The target is UspA; the chain used here may be only one domain of it.

UspA sequence: MQISRILFPTDFSHDAEHAFQYALTFAREFGAELHLLHVIYFPPQTPEYDIGQVIDGLVKNAETSLNKLVESVPDPHPIFHMDVQVGVEHIEITKCAEREKIDLIVMGTRGRTGLSHVFLGSVAERVVRHASCPVLTVKVPARKGGETAKGESAT

Starting binder, a 65-residue minibinder: MKILKISKKFIKKVKKALDFYEKLKKKLKKLKKKKKKNFSLQFFFKFYAEDDGKKVPAYLNIRIN

Backbone model:
Amino acid sequence: MQISRILFPTDFSHDAEHAFQYALTFAREFGAELHLLHVIYFPPQTPEYDIGQVIDGLVKNAETSLNKLVESVPDPHPIFHMDVQVGVEHIEITKCAEREKIDLIVMGTRGRTGLSHVFLGSVAERVVRHASCPVLTVKVPARKGGETAKGESAT
Amino acid sequence: MKILKISKKFIKKVKKALDFYEKLKKKLKKLKKKKKKNFSLQFFFKFYAEDDGKKVPAYLNIRIN
């Protein structure tokens, strides 16, 4: 199978940082372009509420974080594409995958909640259910021999 | 950035599963045209990637409509 475009959605969590190494590895192995996506979660709200300046600030912060991530990657590196969207995470991830004709999604199993006994976090579960391309999910190992990190991450 | 050594054996297994997916998708597309049947197929492959001497679960999740 030719893999030309890989999507890596990130919330900048520890799990996402770990999964990024797998996304990089497969982008190099396939000679694929690596699409980085961050979704700013914003539920539907009444239109009487102007939050545009707050959203602009969040977008700029996300762009800065994506740039730092790309700059951390040593040569040789894949071609990167960076994107920031506002909405519901799994919806924007699957829309991006269709729009950009992504061949493989690589992501972590857990998000910012980091619930360690959960097999698959809600975003990843929904992406798996709705994506029209393969989804590789990678579980992060326990940090220092285990359970302490799990207990601390139960926000 | 921490550099992980991801095993070549794991990479090869994932590549093989993706080859299977592509072949299956092509066969089902032909069958759908020939028999005009709707189908939905979901399954996954489970792998263990090695990471600092620990086996790390990874899943390749597949959906074909």

Every structure described here is a computed model, and whether a change strengthened, weakened or preserved binding was also judged by computation, never by a laboratory measurement.

The first variant changed two binder residues near the strands, D51→N and P57→A. With these substitutions, binding was predicted to weaken. D51, on the binder's first strand, had hydrogen-bonded to UspA's H18, and N51 kept only slight contact with it. On the second strand, A57 kept the backbone pairing with the target's K139 but lost proline's side-chain packing there. Asparagine's lack of charge may have suited H18 less well. The starting design remained the best so far.

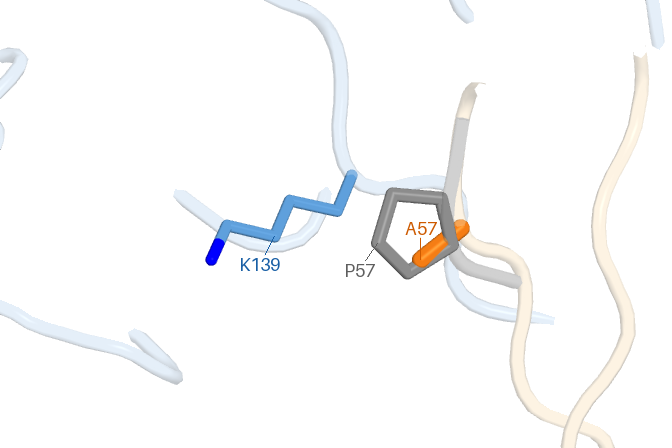
P57→A beside UspA's K139, with the old side chain in gray, the new one in orange and the target in blue. Only one of the repeated predictions is pictured each time, with dashes for its possible hydrogen bonds; the text follows the consensus of the predictions, so the two can differ.

The next variant paired I6→T, in the binder's N-terminal loop, with A49→M on its first strand. For this binder, the pair was predicted to hinder binding severely. I6 had packed against UspA's Y22 and T25; T6 reached only T25. M49 still touched Y22, as A49 had, but the binder's F10 lost its contact with Y22 and K2 lost its backbone hydrogen bond to Q21. Threonine is smaller and more polar than isoleucine, which may be part of the trouble. Neither change was kept.

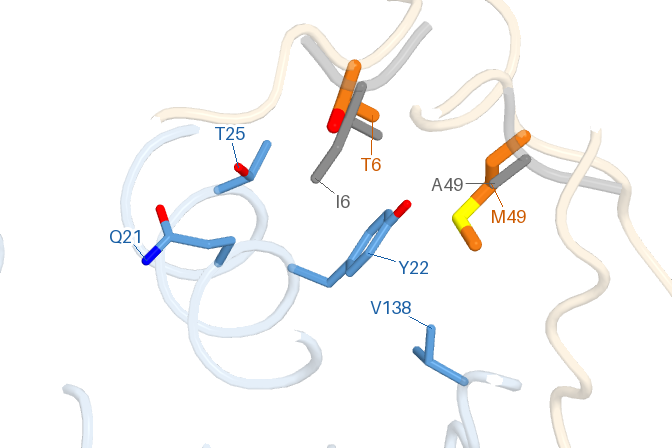
I6→T and A49→M near UspA's Q21, Y22, T25 and V138.

V56→T and A58→V both fell on the binder's second strand. As long as both were included, the binder was expected to outbind the best design so far. V56 had packed on the target's K139 and P141, while T56 turned to H18. A58 had touched only V138; V58 reached Y22 and L136 as well. The binder's N61 also gained a hydrogen bond to T137. Valine's larger greasy side chain probably suits these neighbors, though the two substitutions were never separated. Both were carried forward.

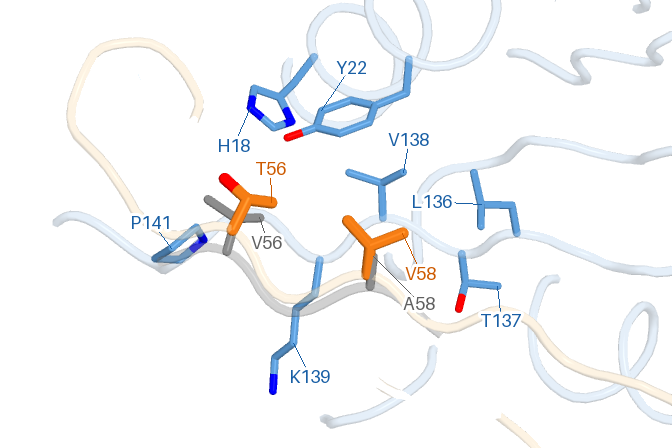
V56→T and A58→V among UspA's H18, Y22, L136, T137, V138, K139 and P141.

The following variant combined K54→R and N61→L, again on the second strand. Put simply, the pair was predicted to make this binder stick to the target less tightly. K54 had no steady contact, and R54 found P141 on UspA. N61's side chain had hydrogen-bonded to T137 and to the backbone of V135. L61 lost both bonds, keeping the backbone pairing with V135 and packing on L120 and V128. Leucine's side chain cannot hydrogen-bond, a likely cost here. The best design so far was unchanged.

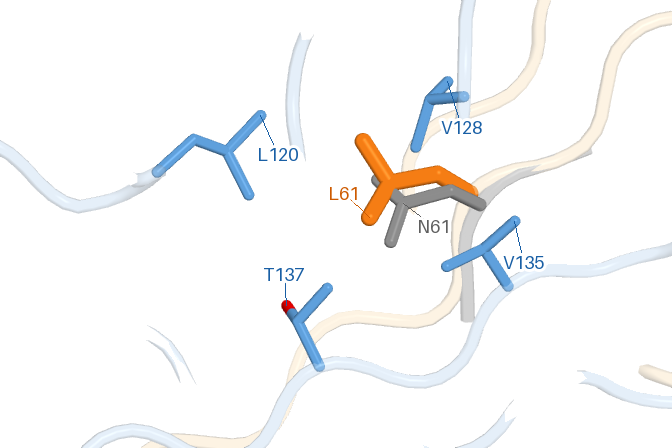
N61→L, introduced alongside K54→R, near UspA's L120, V128, V135 and T137.

N61→L was then tried with a different partner, P57→E. With this pair, binding was predicted to weaken. E57 kept both the backbone pairing and the packing that P57 had made with the target's K139. L61 again gave up asparagine's side-chain hydrogen bonds, this time packing on L120, V128 and T137. The contacts point to position 61 as the likelier problem, but the variant does not isolate it. Neither substitution was adopted.

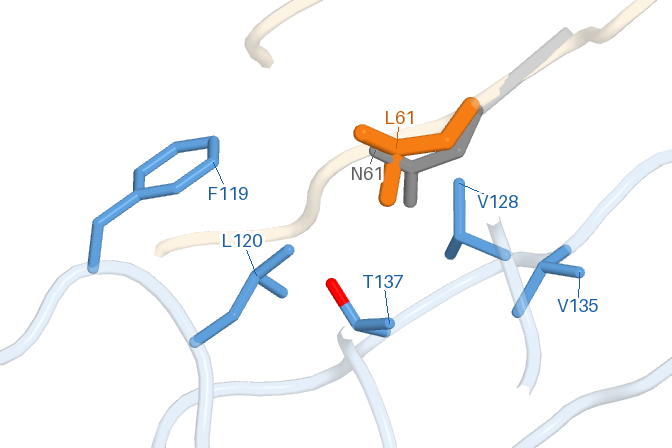
N61→L, introduced alongside P57→E, near UspA's F119, L120, V128, V135 and T137.

P57→E returned in the next variant, now with D51→E. For this binder, the combination was predicted to help binding. D51 had been hydrogen-bonding to the target's H18 and Y22; E51 kept those bonds and packed on both residues too. E57 again preserved the contacts with K139. Glutamate's extra length may explain the fuller contact at position 51, although the gain cannot be assigned to either change alone. Both joined the best design so far.

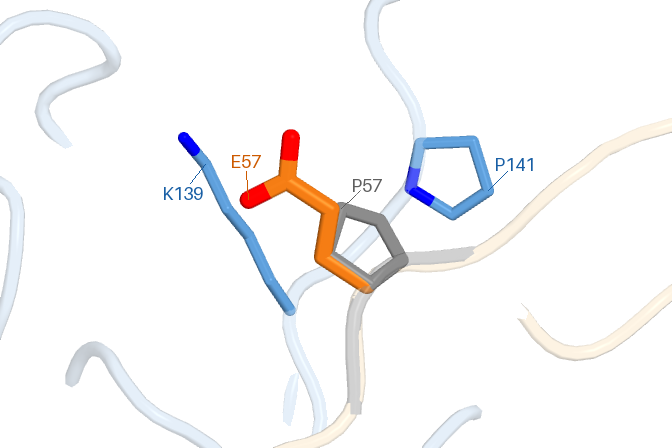
P57→E beside UspA's K139 and P141.

L4→I in the N-terminal loop was joined by D52→P, in the loop between the binder's strands. As long as both were included, the binder was expected to track the best design so far closely. I4 kept L4's packing on UspA's Q21 and its backbone hydrogen bond there. Position 52 had no steady contact before or after. Leucine and isoleucine are similar in size and greasiness, which fits the result. With nothing clearly gained, neither was carried forward.

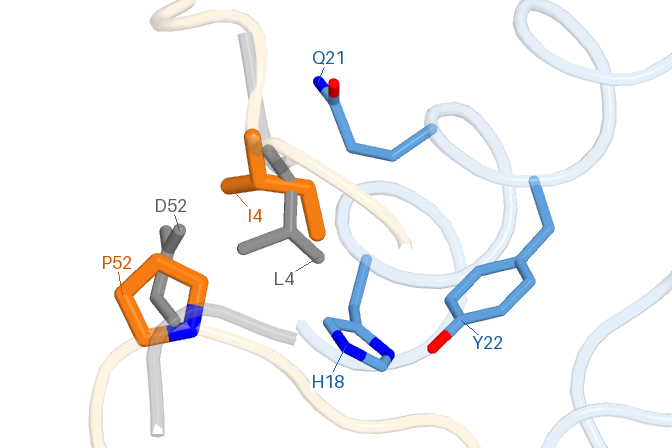
L4→I and D52→P, with UspA's H18, Q21 and Y22.

Another variant made E22→L on the first helix and L60→R on the second strand. Put simply, these substitutions were predicted to make the binder stick to the target far less tightly. E22 had packed on the target's M1, and L60 on its L136. With both changed, the model no longer settled on a dependable way of docking, so individual new contacts cannot be read. Placing arginine's charge where leucine met greasy L136 is a plausible cause, but the two changes came together. The best design so far stood.

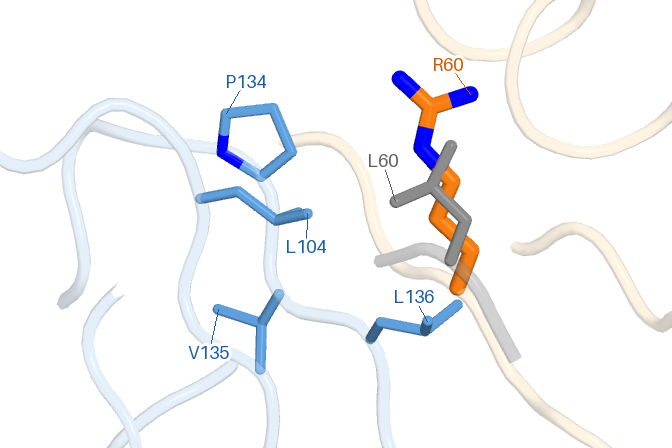
L60→R near UspA's L104, P134, V135 and L136.

E51→V and E57→K changed both of the binder's recently introduced glutamates. With them, binding was predicted to weaken. V51 lost the hydrogen bonds to the target's H18 and Y22, leaving only a faint touch on Y22. K57 kept the backbone pairing with K139 but not the side-chain packing. Both substitutions remove a negative charge, and lysine sets a positive one near K139, which probably did not help. Both glutamates stayed.

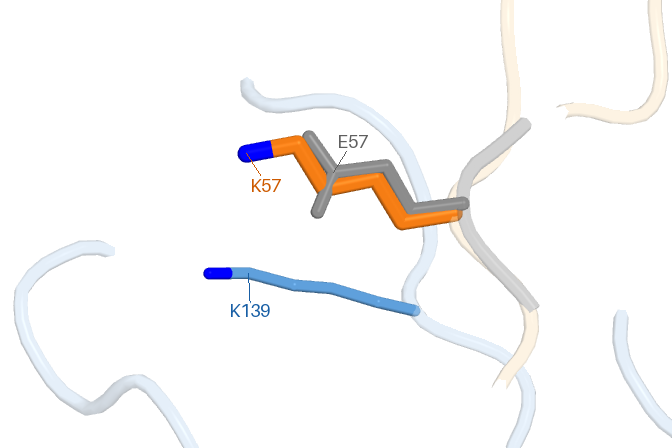
E57→K beside UspA's K139.

Y21→F on the first helix was combined with T56→D on the second strand. For this binder, the pair was predicted to hinder binding severely. F21 lost Y21's packing on the target's M1 and P134. D56 gained hydrogen bonds to H18 and Y22, but E51 lost its own bonds to those same residues. Two acids so close together may compete for the same partners. Neither change was retained.

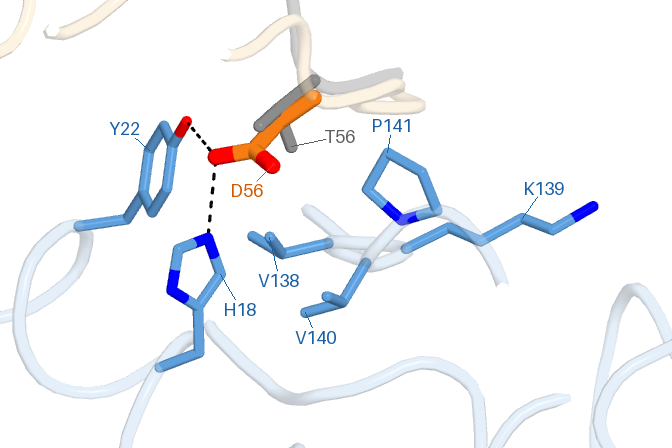
T56→D among UspA's H18, Y22, V138, K139, V140 and P141.

N61→L appeared once more, this time with L4→S. As long as both were included, the binder was expected to underperform the best design so far. S4 exchanged the backbone hydrogen bond and packing at UspA's Q21 for a side-chain hydrogen bond. L61 kept its backbone pairing with V135 but again lost the side-chain bonds to V135's backbone and to T137. Small, polar serine offers less greasy surface than leucine, so either position may have contributed. Both changes were dropped.

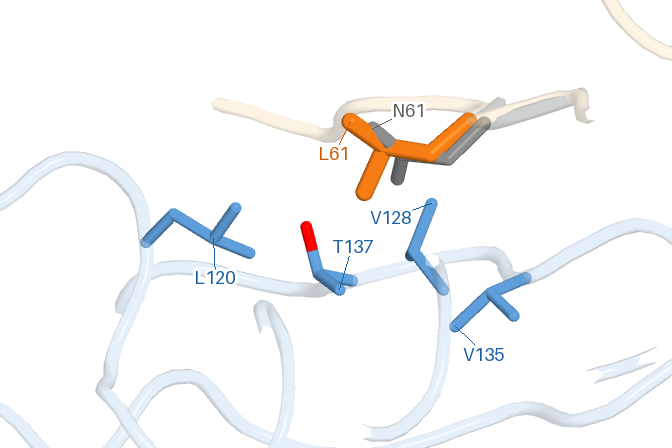
N61→L, introduced alongside L4→S, near UspA's L120, V128, V135 and T137.

Two first-helix residues changed next, I11→L and V14→G. Put simply, the pair was predicted to make this binder stick less tightly. L11 kept I11's contacts with the target's T25, F26 and E29. G14 lost V14's packing on F26. Glycine has no side chain to offer that phenylalanine, a likely reason for the loss. The best design so far kept I11 and V14.

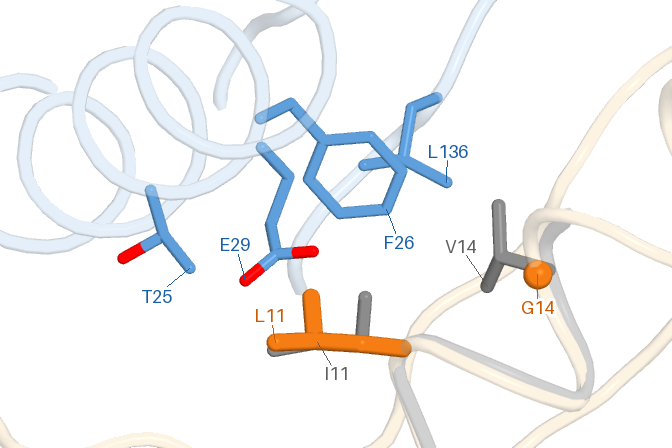
I11→L and V14→G near UspA's T25, F26, E29 and L136.

I6→Q in the N-terminal loop came with E51→R on the first strand. With these substitutions, binding was predicted to weaken greatly. Q6 still packed on the target's Y22 and T25 but lost Q21. R51 held no steady contact, where E51 had gripped H18 and Y22. N61's side-chain hydrogen bonds to T137 and V135's backbone disappeared too. Reversing the charge at position 51 is a reasonable suspect, though not an isolated one. Neither was kept.

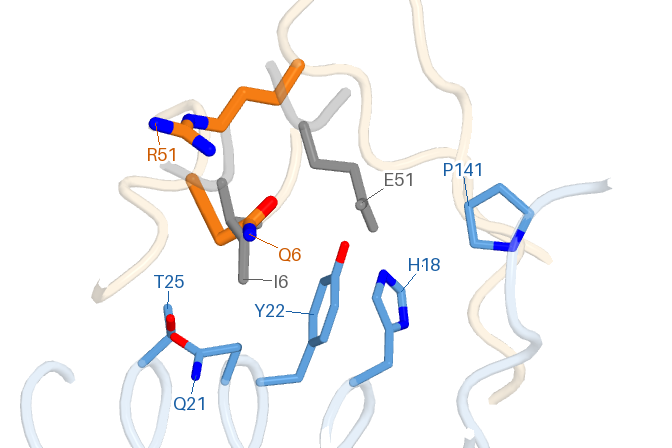
I6→Q and E51→R near UspA's H18, Q21, Y22, T25 and P141.

The next variant made E22→R on the helix and E51→D, which restored the starting residue at 51. For this binder, the pair was predicted to hinder binding. R22 added a side-chain hydrogen bond to the backbone of UspA's M1, but the binder's D19 lost its own bond there. D51 kept the hydrogen bonds to H18 and Y22 without E51's packing. Aspartate's shorter side chain may account for that thinner contact. The best design so far was unchanged.

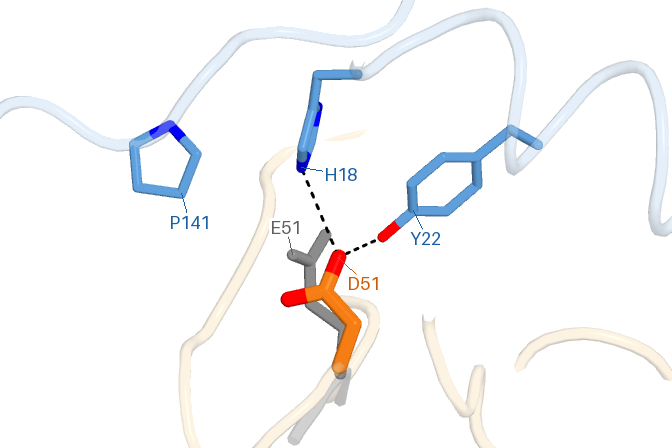
E51→D beside UspA's H18, Y22 and P141.

I3→K, in the N-terminal loop, was tested with A49→F on the first strand. As long as both were included, the binder was expected to fall far short of the best design so far. K3 lost I3's packing on the target's P74. F49 still packed on Y22, but K2 and L4 both lost their backbone hydrogen bonds to Q21. A charged lysine probably suits the proline less well than isoleucine did. Both changes were rejected.

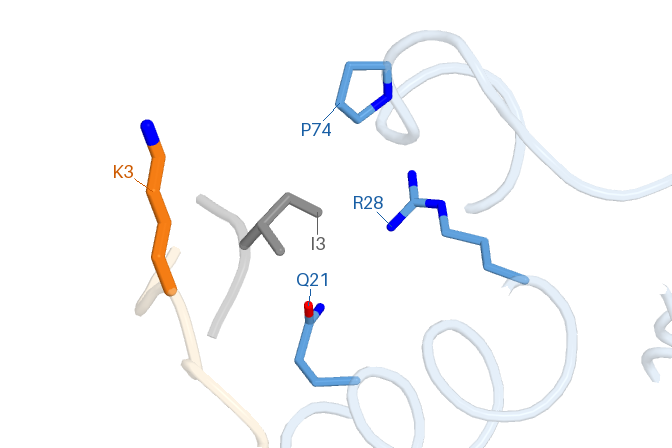
I3→K near UspA's Q21, R28 and P74.

T56→W and Y59→W put two tryptophans on the second strand. Put simply, they were predicted to make this binder stick to the target far less tightly. W56 kept contact with H18 but left Y22 for V140 and P141. W59 preserved Y59's packing on F119 and its backbone pairing with T137. Tryptophan's bulk may fit poorly here, but the contacts do not fully explain so large a loss. T56 and Y59 stayed.

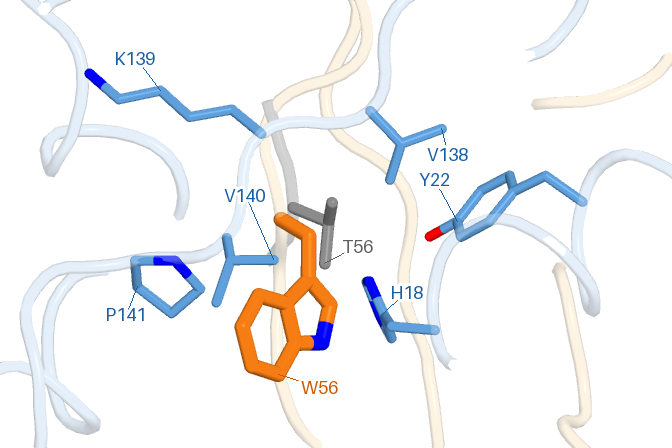
T56→W among UspA's H18, Y22, V138, K139, V140 and P141.

E51→Q was paired with E57→P, which restored the starting proline. With both in place, binding was predicted to weaken. Q51 kept a hydrogen bond to the target's H18 but lost its contacts with Y22. P57 matched E57's contacts with K139, and R63 gained contacts with H130 and A131 that did not rescue the variant. Glutamine is about as long as glutamate but uncharged, so the missing charge may matter. Neither substitution was adopted.

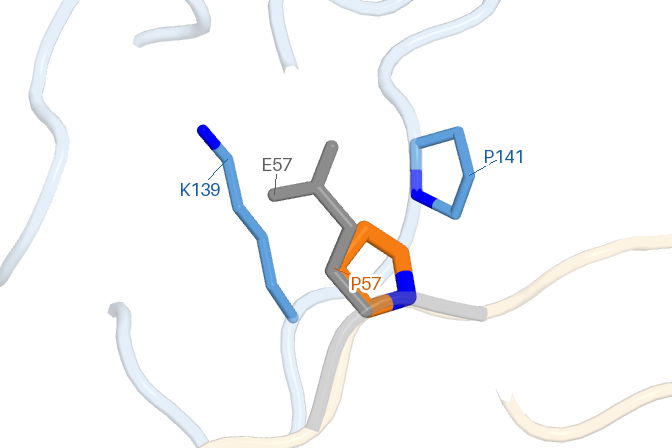
E57→P beside UspA's K139 and P141.

The best design overall therefore carries V56→T, A58→V, D51→E and P57→E, and is predicted to bind better than the starting binder.

Final binder sequence: MKILKISKKFIKKVKKALDFYEKLKKKLKKLKKKKKKNFSLQFFFKFYAEEDGKKTEVYLNIRIN

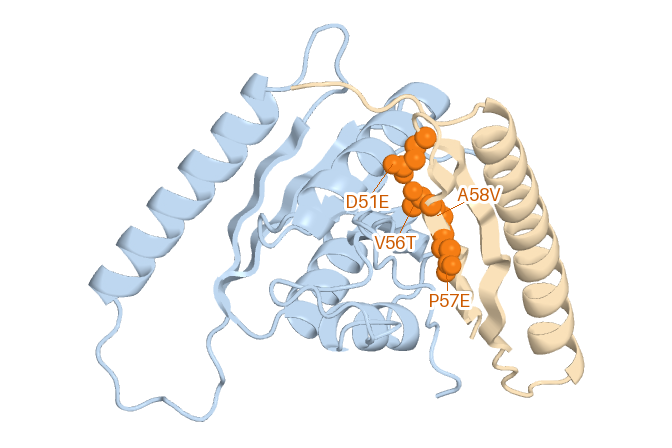
The whole final complex, with UspA in pale blue, the binder in pale orange and the side chains that differ from the start as orange spheres.

What the predictions favor for UspA is a binder with a greasy loop and helix on one side and a well-paired strand on the other. I6, F10, I11 and V14 cover the target's Y22, T25 and F26, and call for greasy side chains; polar replacements at 6 and glycine at 14 appeared only in weakened variants. At 4, leucine and isoleucine look interchangeable. Position 51 favors an acid facing H18 and Y22, with glutamate apparently better than aspartate; neutral or positive replacements all came in losing pairs. On the second strand, small T56 and greasy V58 and L60 belong to the favored design, while aspartate or tryptophan at 56 and arginine at 60 accompanied large losses. Position 57 pairs with K139 through its backbone whatever its side chain, and glutamate is a sensible choice there. Asparagine at 61 deserves protection: leucine came with weaker predicted binding beside three different partners. Because every variant changed two residues, these preferences are best treated as strong hints, and single substitutions would be the way to settle them.